Side-chain edits to a minibinder for the Alienimonas ATP synthase epsilon chain

This site asks a binder to cover a mixed surface, where nonpolar side chains on the target's strands lie among polar groups, with charged loops and a helix nearby. Burying the nonpolar parts is generally favorable, but polar groups buried with them need partners to replace water. The target was the ATP synthase epsilon chain from Alienimonas, and the binder had 91 residues.

Target sequence: MPLTLSLVTPEKTLLTAAVDGLRLPLADGMAGILPGRAPMVARLGYGPLTVRGLAGESGEKTWFVAGGFVQVSPSKPGDAADGGTVAVLTNRAMPPAEIDVAAARAELTEVNARVPATPEARTQKDRDQARLRAMIASAA

Starting binder: MSKGRYRSLIEITDKTDDAAFRQVIDEERGLEFQIFLDAETGKLAVFYEKRNPNGLISLIPISKPVEVDPDDLDEILDVADEQLEEYVEKQ

Computed backbone of the complex, before any changes:
């Protein structure tokens, strides 16, 4: 029984499809989502969103995602994919090959040089570093 | 149309420190929506749940995302209700 995946940005629907499962970066680590997973909401981290069982794909399909949310909801009566619904809201999703590694390294150098004046600025610096390091790692 | 129709229908689901999720069901019109709030940035995004002919459910953004104070529940509910009311008015 498949899951319904809705991959969206705040401005656009990127994909709606039946899938067999997915792995995604949560803020505290990688997580797998299979049909029948208990309802949850979590903040996404940075890294690969990997999808299995997508029609027209012989293997897994991967996007790099840069933060956002995931929600797992139970299926409703009459839904075609009765394994539940996974909504992935991300500000940015792209094929890993489209990551501009040189730009990410340059930005990371700038971010590393920041001296945060507040706890909030320190938190933002930490998040920027994590995002950029994940982008650079995906090119390896 | 009725101001505030959706405020009482918006339910808070389980969330992390960083996020909130709310679903809205308008049974009278047969419409369902999803509301996402990024508690870190204050970005509020509202989606219509579209049931496709193949039985899959798409999330379609109904407006541009709006920044709100994530600690101001009244503002969150007012903004979400306004976007839902405007969408329903145009159907």
């Amino acid at each position: 029984m498949p899951l319904t995946l809705s991959l969206v940005t705040p401005e656009k629907t990127l994909l709606t499809a039946a899938v067999d499962g997915l792995r995604l970066p949560l803020a505290d680590g990688m997580a797998g989502i299979l049909p029948g997973r208990a309802p949850m909401v979590a903040r996404l981290g940075y890294g690969p969103l990997t999808v299995r069982g997508l029609a027209g794909e012989s293997g897994e399909k991967t996007w790099f995602v840069a933060g956002g949310f995931v929600q797992v909801s139970p299926s409703k009566p009459g839904d075609a994919a009765d394994g539940g619904t996974v909504a992935v809201l991300t500000n940015r999703a792209m094929p890993p090959a489209e990551i501009d590694v040189a730009a990410a390294r340059a930005e990371l150098t700038e971010v590393n040089a920041r001296v945060p004046a507040t706890p909030e600025a320190r938190t933002q610096k930490d998040r920027d570093q994590a995002r950029l390091r994940a982008m650079i790692a995906s090119a390896a | 149309m009725s101001k505030g129709r959706y405020r009482s229908l918006i339910e808070i689901t389980d969330k992390t420190d960083d996020a909130a999720f709310r679903q809205v069901i308008d049974e009278e019109r047969g419409l369902e929506f999803q509301i996402f709030l990024d508690a870190e940035t204050g970005k509020l995004a509202v989606f219509y749940e579209k049931r496709n002919p193949n039985g899959l459910i798409s999330l379609i953004p109904i407006s541009k995302p709006v920044e709100v104070d994530p600690d101001d529940l009244d503002e969150i509910l007012d903004v979400a209700d306004e976007q839902l009311e405007e969408y329903v008015e145009k159907q």

Every structure here was generated by a model, and every effect on binding was predicted from those structures, not measured. Each step was made on the current lead and compared with it.

The first step, Pro61Lys, gave a large predicted loss. Pro61, on the binder's fifth strand, had rested against the target's Pro10, Glu11 and Lys12. The variant could not be placed reliably, so any cause is an inference: a flexible, charged lysine may have been a poor substitute for a compact ring against that loop.

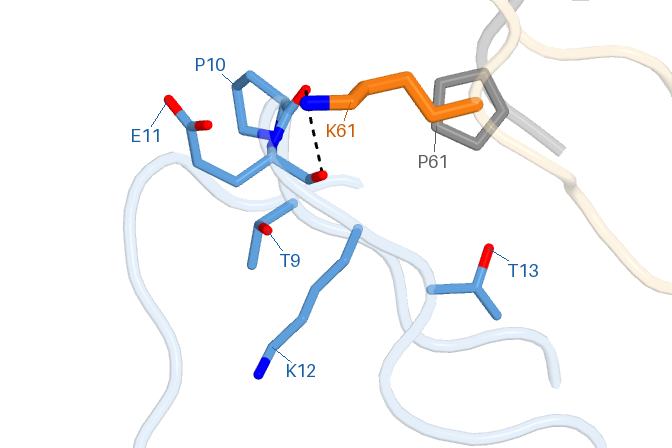
Pro61Lys beside target Pro10, Glu11 and Lys12, with the old side chain gray, the new one orange and target residues blue. Only one of the repeated predictions is pictured each time, with dashes for its possible hydrogen bonds; the text goes by what most predictions agree on, which may be fewer bonds.

Asp14Ala and Leu56Arg together came out behind in the prediction. Asp14, on the binder's first strand, had only grazed target Val41, while Leu56, on the fifth, had lain against target Ala17 and Ala18. Arginine may have suited that small nonpolar patch badly, but the binding position was uncertain and the edits were not separated.

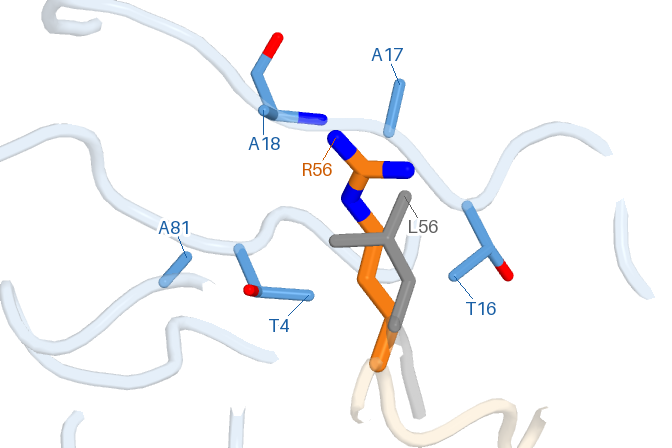
Leu56Arg near target Thr16, Ala17 and Ala18.

With Leu59Phe, predicted affinity decreased. Leu59, also on the fifth strand, had touched target Ser6 and made a backbone hydrogen bond to target Thr13. No dependable arrangement emerged to show what the larger ring did.

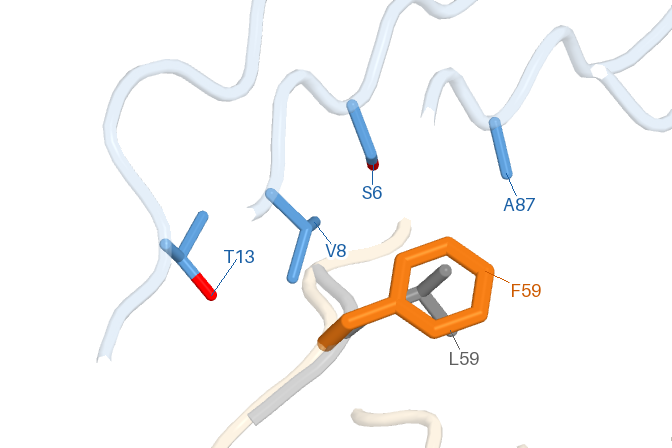
Leu59Phe near target Ser6, Val8 and Thr13.

Phe47Asn ranked far lower. The phenylalanine, on the binder's fourth strand, had covered the target's Val8 and Leu89. The modelled complex was again uncertain, but a small polar amide would be expected to shield those hydrocarbon side chains poorly.

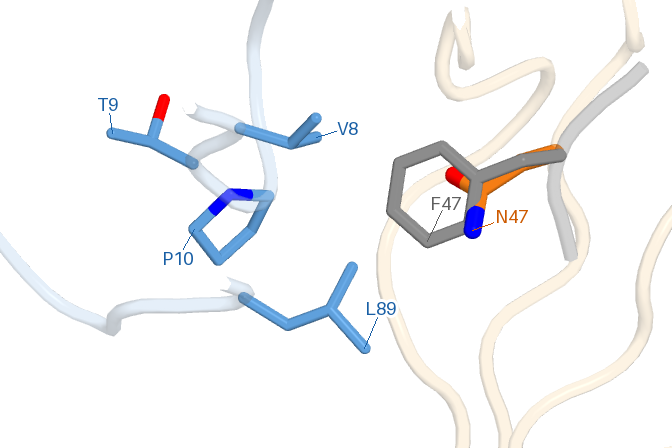
Phe47Asn near target Val8 and Leu89.

Asp38Asn produced a large predicted gain and became the current lead. On the binder's third strand, Asp38 had formed a salt bridge with target Arg43 and touched target Phe69. The binder now shifted, and Asn38 settled against target Asn91. Binder Asp18 and Glu40 also lost their salt bridges to Arg43. In exchange, Asp18 hydrogen-bonded to target Tyr46 and, through a backbone contact, to Asn91, while binder Gln23 bonded to target Gln71. The gain may have reflected this overall reseating more than the amide itself.

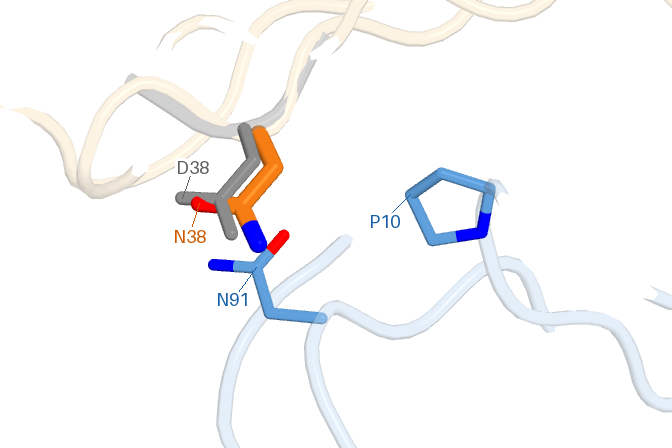
Asp38Asn near target Pro10 and Asn91, with the old binder laid onto the new pose.

Predicted affinity was much lower with Glu11Leu. Neither residue at this position on the binder's first strand kept a stable contact with the target. Binder Phe47 gained a contact with target Pro10, but the contacts did not explain the loss.

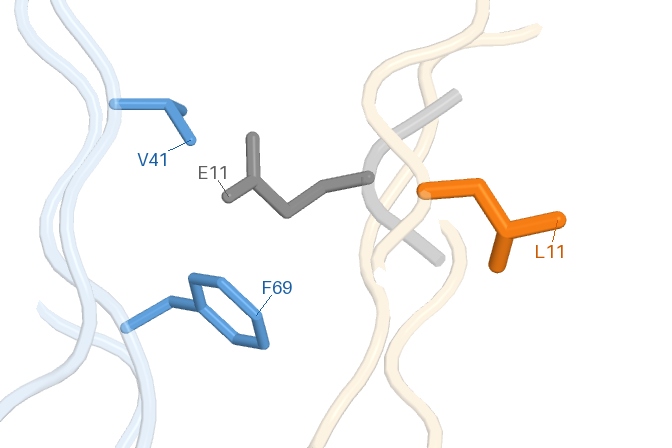
Glu11Leu with target Val41 and Phe69.

Leu59Phe, now made on the shifted lead, ranked lower. Here leucine had lain against the target's Ser6, Val8 and Leu89. Phenylalanine kept Ser6 and the backbone bond to target Thr13, but traded Val8 and Leu89 for Ala87. Binder Gln23 and Gln34 also lost their hydrogen bonds to target Gln71. The rigid ring apparently fitted less well than a branched aliphatic chain.

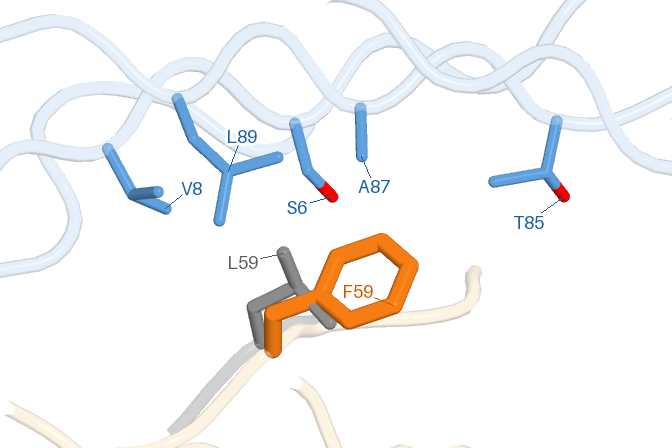
Leu59Phe among target Ser6, Val8, Ala87 and Leu89.

Gln34Arg came out far behind in the prediction. This residue on the binder's third strand hydrogen-bonded to target Gln71 both before and after. Elsewhere, binder Asp18 left target Tyr46 and Asn91 to pair with Arg43 again, and binder Phe21 came off target Phe69. The bulky guanidinium group may have unsettled the surrounding fit.

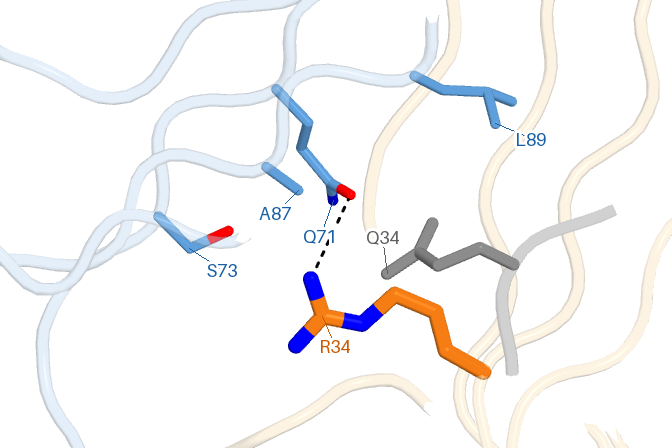
Gln34Arg near target Gln71, Ala87 and Leu89.

Glu11Ile brought a predicted loss. Like glutamate and leucine, isoleucine had no lasting target contact, and a new contact between binder Thr16 and target Glu120 offered no explanation. Both nonpolar replacements may have acted through the binder's own structure.

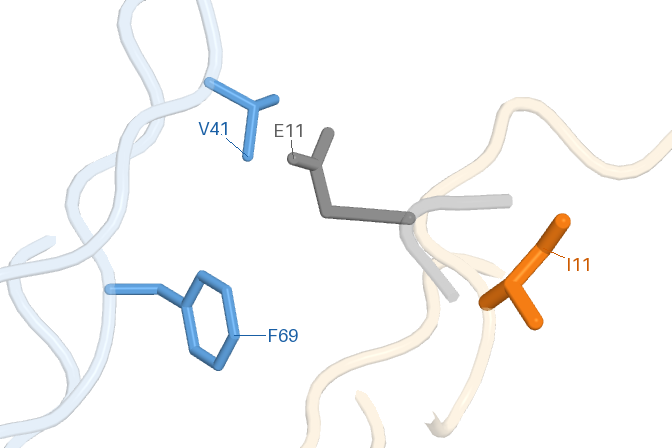
Glu11Ile with target Val41 and Phe69.

Gln34Lys increased predicted affinity and was carried forward. Lysine preserved the hydrogen bond to target Gln71 and added packing against target Ala87 and Leu89. Binder Ile57 reached target Thr4, while binder Leu59 gave up Leu89. Since arginine had lost ground, positive charge alone was an unlikely cause. More plausibly, lysine's slender chain covered nonpolar surface while its tip satisfied Gln71.

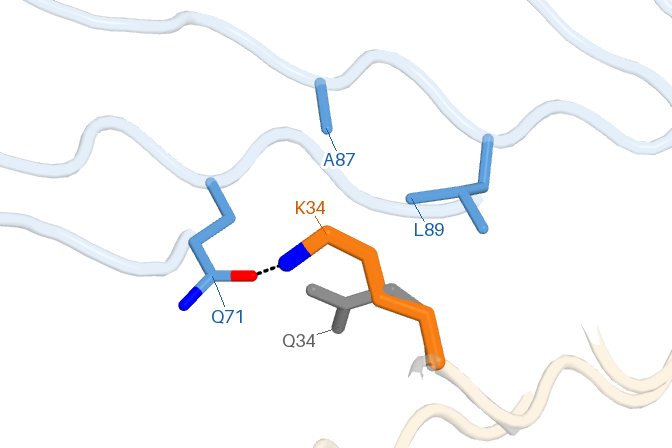
Gln34Lys beside target Gln71, Ala87 and Leu89.

Lys34Tyr with Gly55Thr left predicted affinity about level, and neither was kept. Tyrosine still bonded to target Gln71 and touched Leu89, but lost Ala87. On the binder's fifth strand, Gly55 had only brushed target Thr4 and Ala80, whereas Thr55 made a backbone-to-backbone hydrogen bond with Ala80. Either edit could have masked an effect of the other.

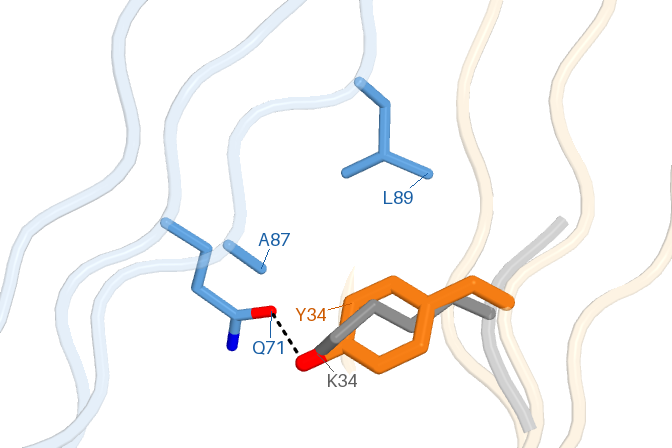
Lys34Tyr beside target Gln71, Ala87 and Leu89.

Lys15His and Arg51Lys together ranked about the same as the current lead. Histidine on the binder's first strand lost lysine's salt bridge to target Glu120. On the fourth strand, Arg51 had paired with target Asp79 while lying close to the like-charged Lys76, and Lys51 merely skimmed Gly78 and Asp79. These bridges may have been worth little, or relief of repulsion may have offset their loss.

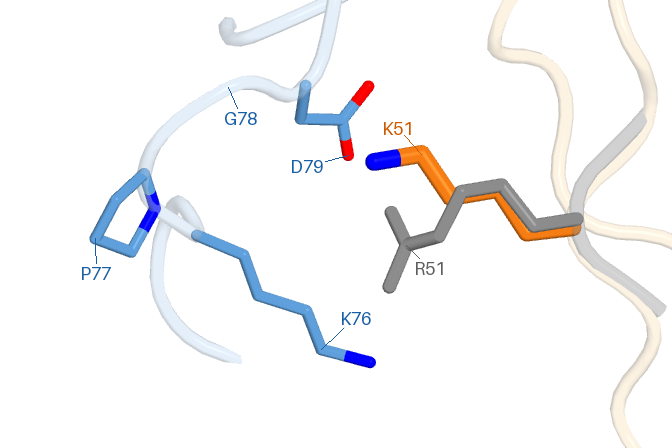
Arg51Lys near target Lys76, Gly78 and Asp79.

Phe47Ile lowered predicted affinity. Isoleucine hardly reached the target's Val8 and Leu89, which phenylalanine had covered, and binder Lys34 lost target Ala87. New salt bridges elsewhere did not compensate. Taken with the asparagine result, this suggested that the position needed size as well as nonpolar character.

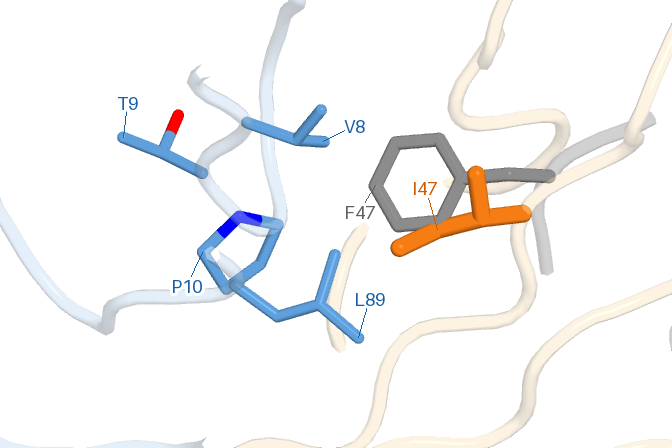
Phe47Ile near target Val8 and Leu89.

The pair Lys15Arg and Phe36Val caused a large predicted loss. Arg15 did not maintain the bridge to target Glu120. Phe36, on the binder's third strand, had spanned the target's Pro10, Gly68, Phe69, Leu89 and Thr90, and valine retained only Leu89. Lost packing was the likelier cause, since the bridge had disappeared before without a net penalty, though neither edit was tested alone.

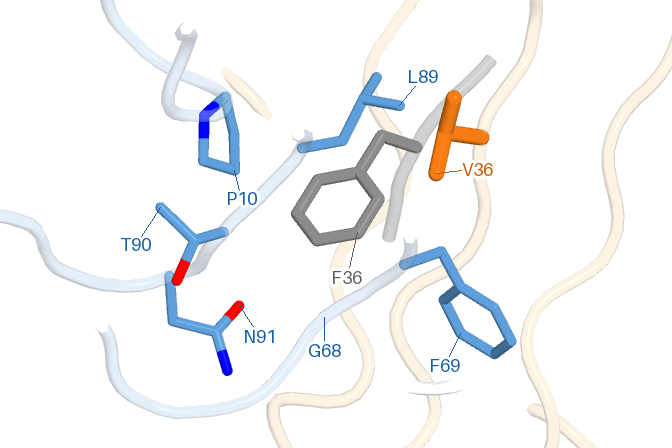
Phe36Val among target Pro10, Gly68, Phe69, Leu89 and Thr90.

Phe21Trp came out behind in the prediction. On the binder's second strand, tryptophan kept phenylalanine's contacts with target Val41, Phe69 and Gln71 but lost Leu89. Binder Thr16 lost a backbone bond to target Arg127, and binder Asp17 a salt bridge to target Arg43. The larger ring may have been too bulky to seat equally well.

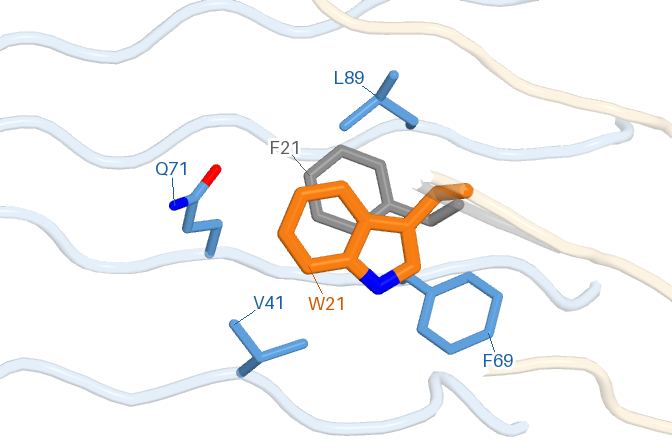
Phe21Trp among target Val41, Phe69, Gln71 and Leu89.

Thr13Val with Asp14Ala came out ahead in the prediction, and both entered the current lead. Neither original residue on the binder's first strand had held a consistent target contact. Now Val13 met target Val41 and Ala14 met target Phe69, while binder Thr16 settled onto target Arg43 and Phe69. Backbone bonds to target Arg127 were lost, as was binder Phe21's contact with Val41. Small nonpolar side chains probably let the strand cover this patch, but the credit belonged to the pair. Asp14Ala had also been part of an earlier loss, with a different partner and lead.

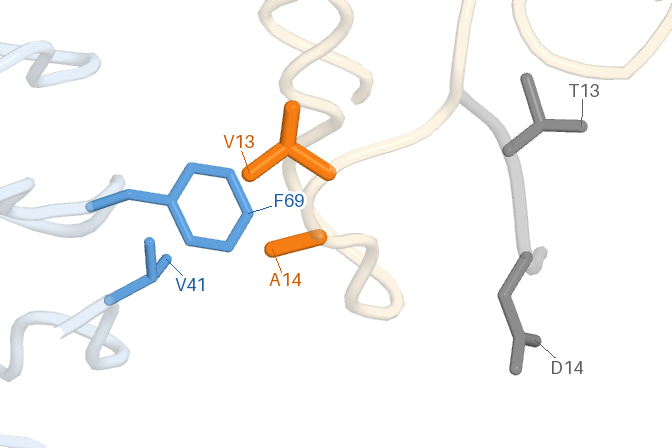
Thr13Val and Asp14Ala near target Val41 and Phe69, with the old binder laid onto the new pose.

Glu89Ala made no appreciable predicted difference and was not retained. This position on the binder's second helix had no steady target contact with either side chain.

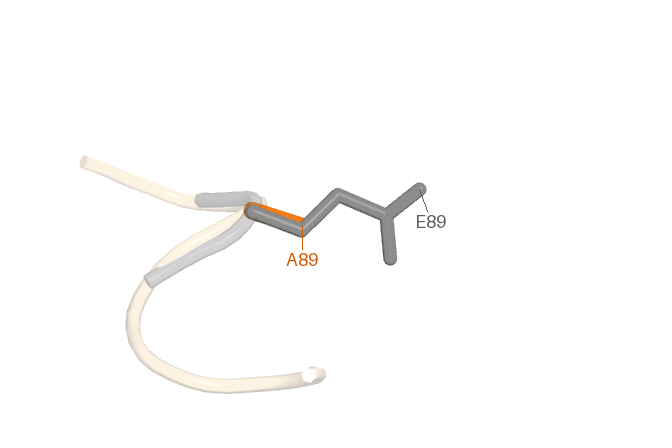
Glu89Ala, with no target residue close enough to be drawn.

Pro65Ser also ranked about level and was set aside. The proline, in a binder loop, had touched target Pro10 and Glu11. Serine kept only Pro10, which binder Lys43 now reached too, suggesting some tolerance at this edge.

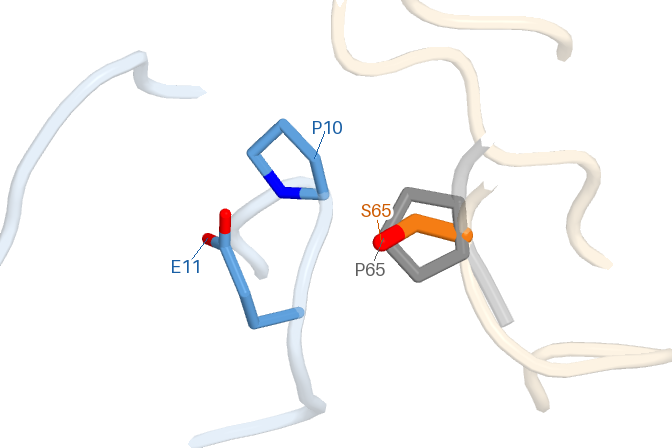
Pro65Ser beside target Pro10 and Glu11.

Asn38Asp left predicted affinity essentially unchanged, so asparagine stayed. Aspartate remained against target Asn91 and added a hydrogen bond to it. Reversing the earlier edit thus did not reverse its gain, which suggested that this lead held its position without needing a neutral residue there.

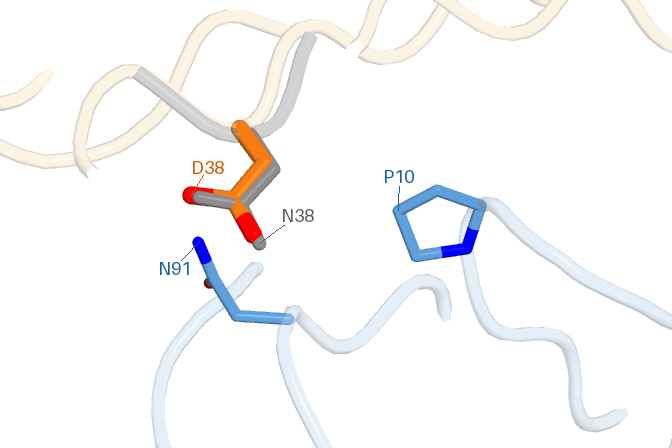
Asn38Asp near target Pro10 and Asn91.

The best design carried Thr13Val, Asp14Ala, Gln34Lys and Asp38Asn. It ranked far higher than the start, with a confidently predicted interface.

Final binder: MSKGRYRSLIEIVAKTDDAAFRQVIDEERGLEFKIFLNAETGKLAVFYEKRNPNGLISLIPISKPVEVDPDDLDEILDVADEQLEEYVEKQ

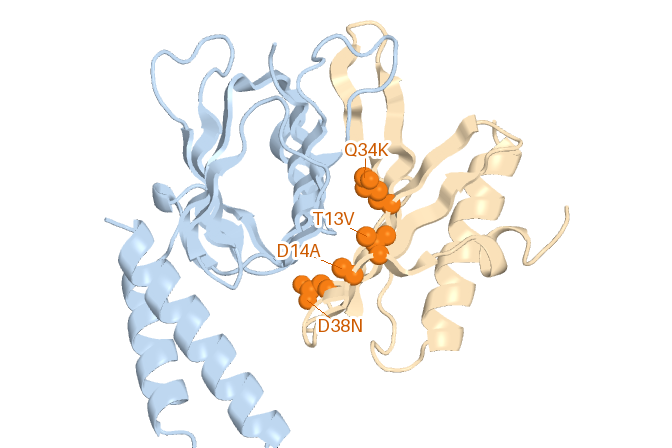
The whole final complex, with the target pale blue, the binder pale orange and side chains that differ from the start as orange spheres.

Overall, the predictions favored a nonpolar center built from binder Phe21, Phe36 and Phe47, covering the target's Val8, Pro10, Phe69 and Leu89. They preferred leucine at binder position 59, and small nonpolar residues at 13 and 14, taken together, against target Val41 and Phe69. Binder position 34 did well with lysine, which bonded to target Gln71 while covering Ala87 and Leu89. Position 38, against target Asn91, accepted asparagine or aspartate once the other edits were present. Binder positions 65 and 89 tolerated the replacements tried, and extra salt bridges were no guarantee of a predicted gain.

The predictions argued against smaller residues at binder position 47 and probably 36, bulkier rings at 21 and 59, arginine at 34, and leucine or isoleucine at 11. Lysine at 61 and, less certainly, arginine at 56 were also disfavored in the starting design.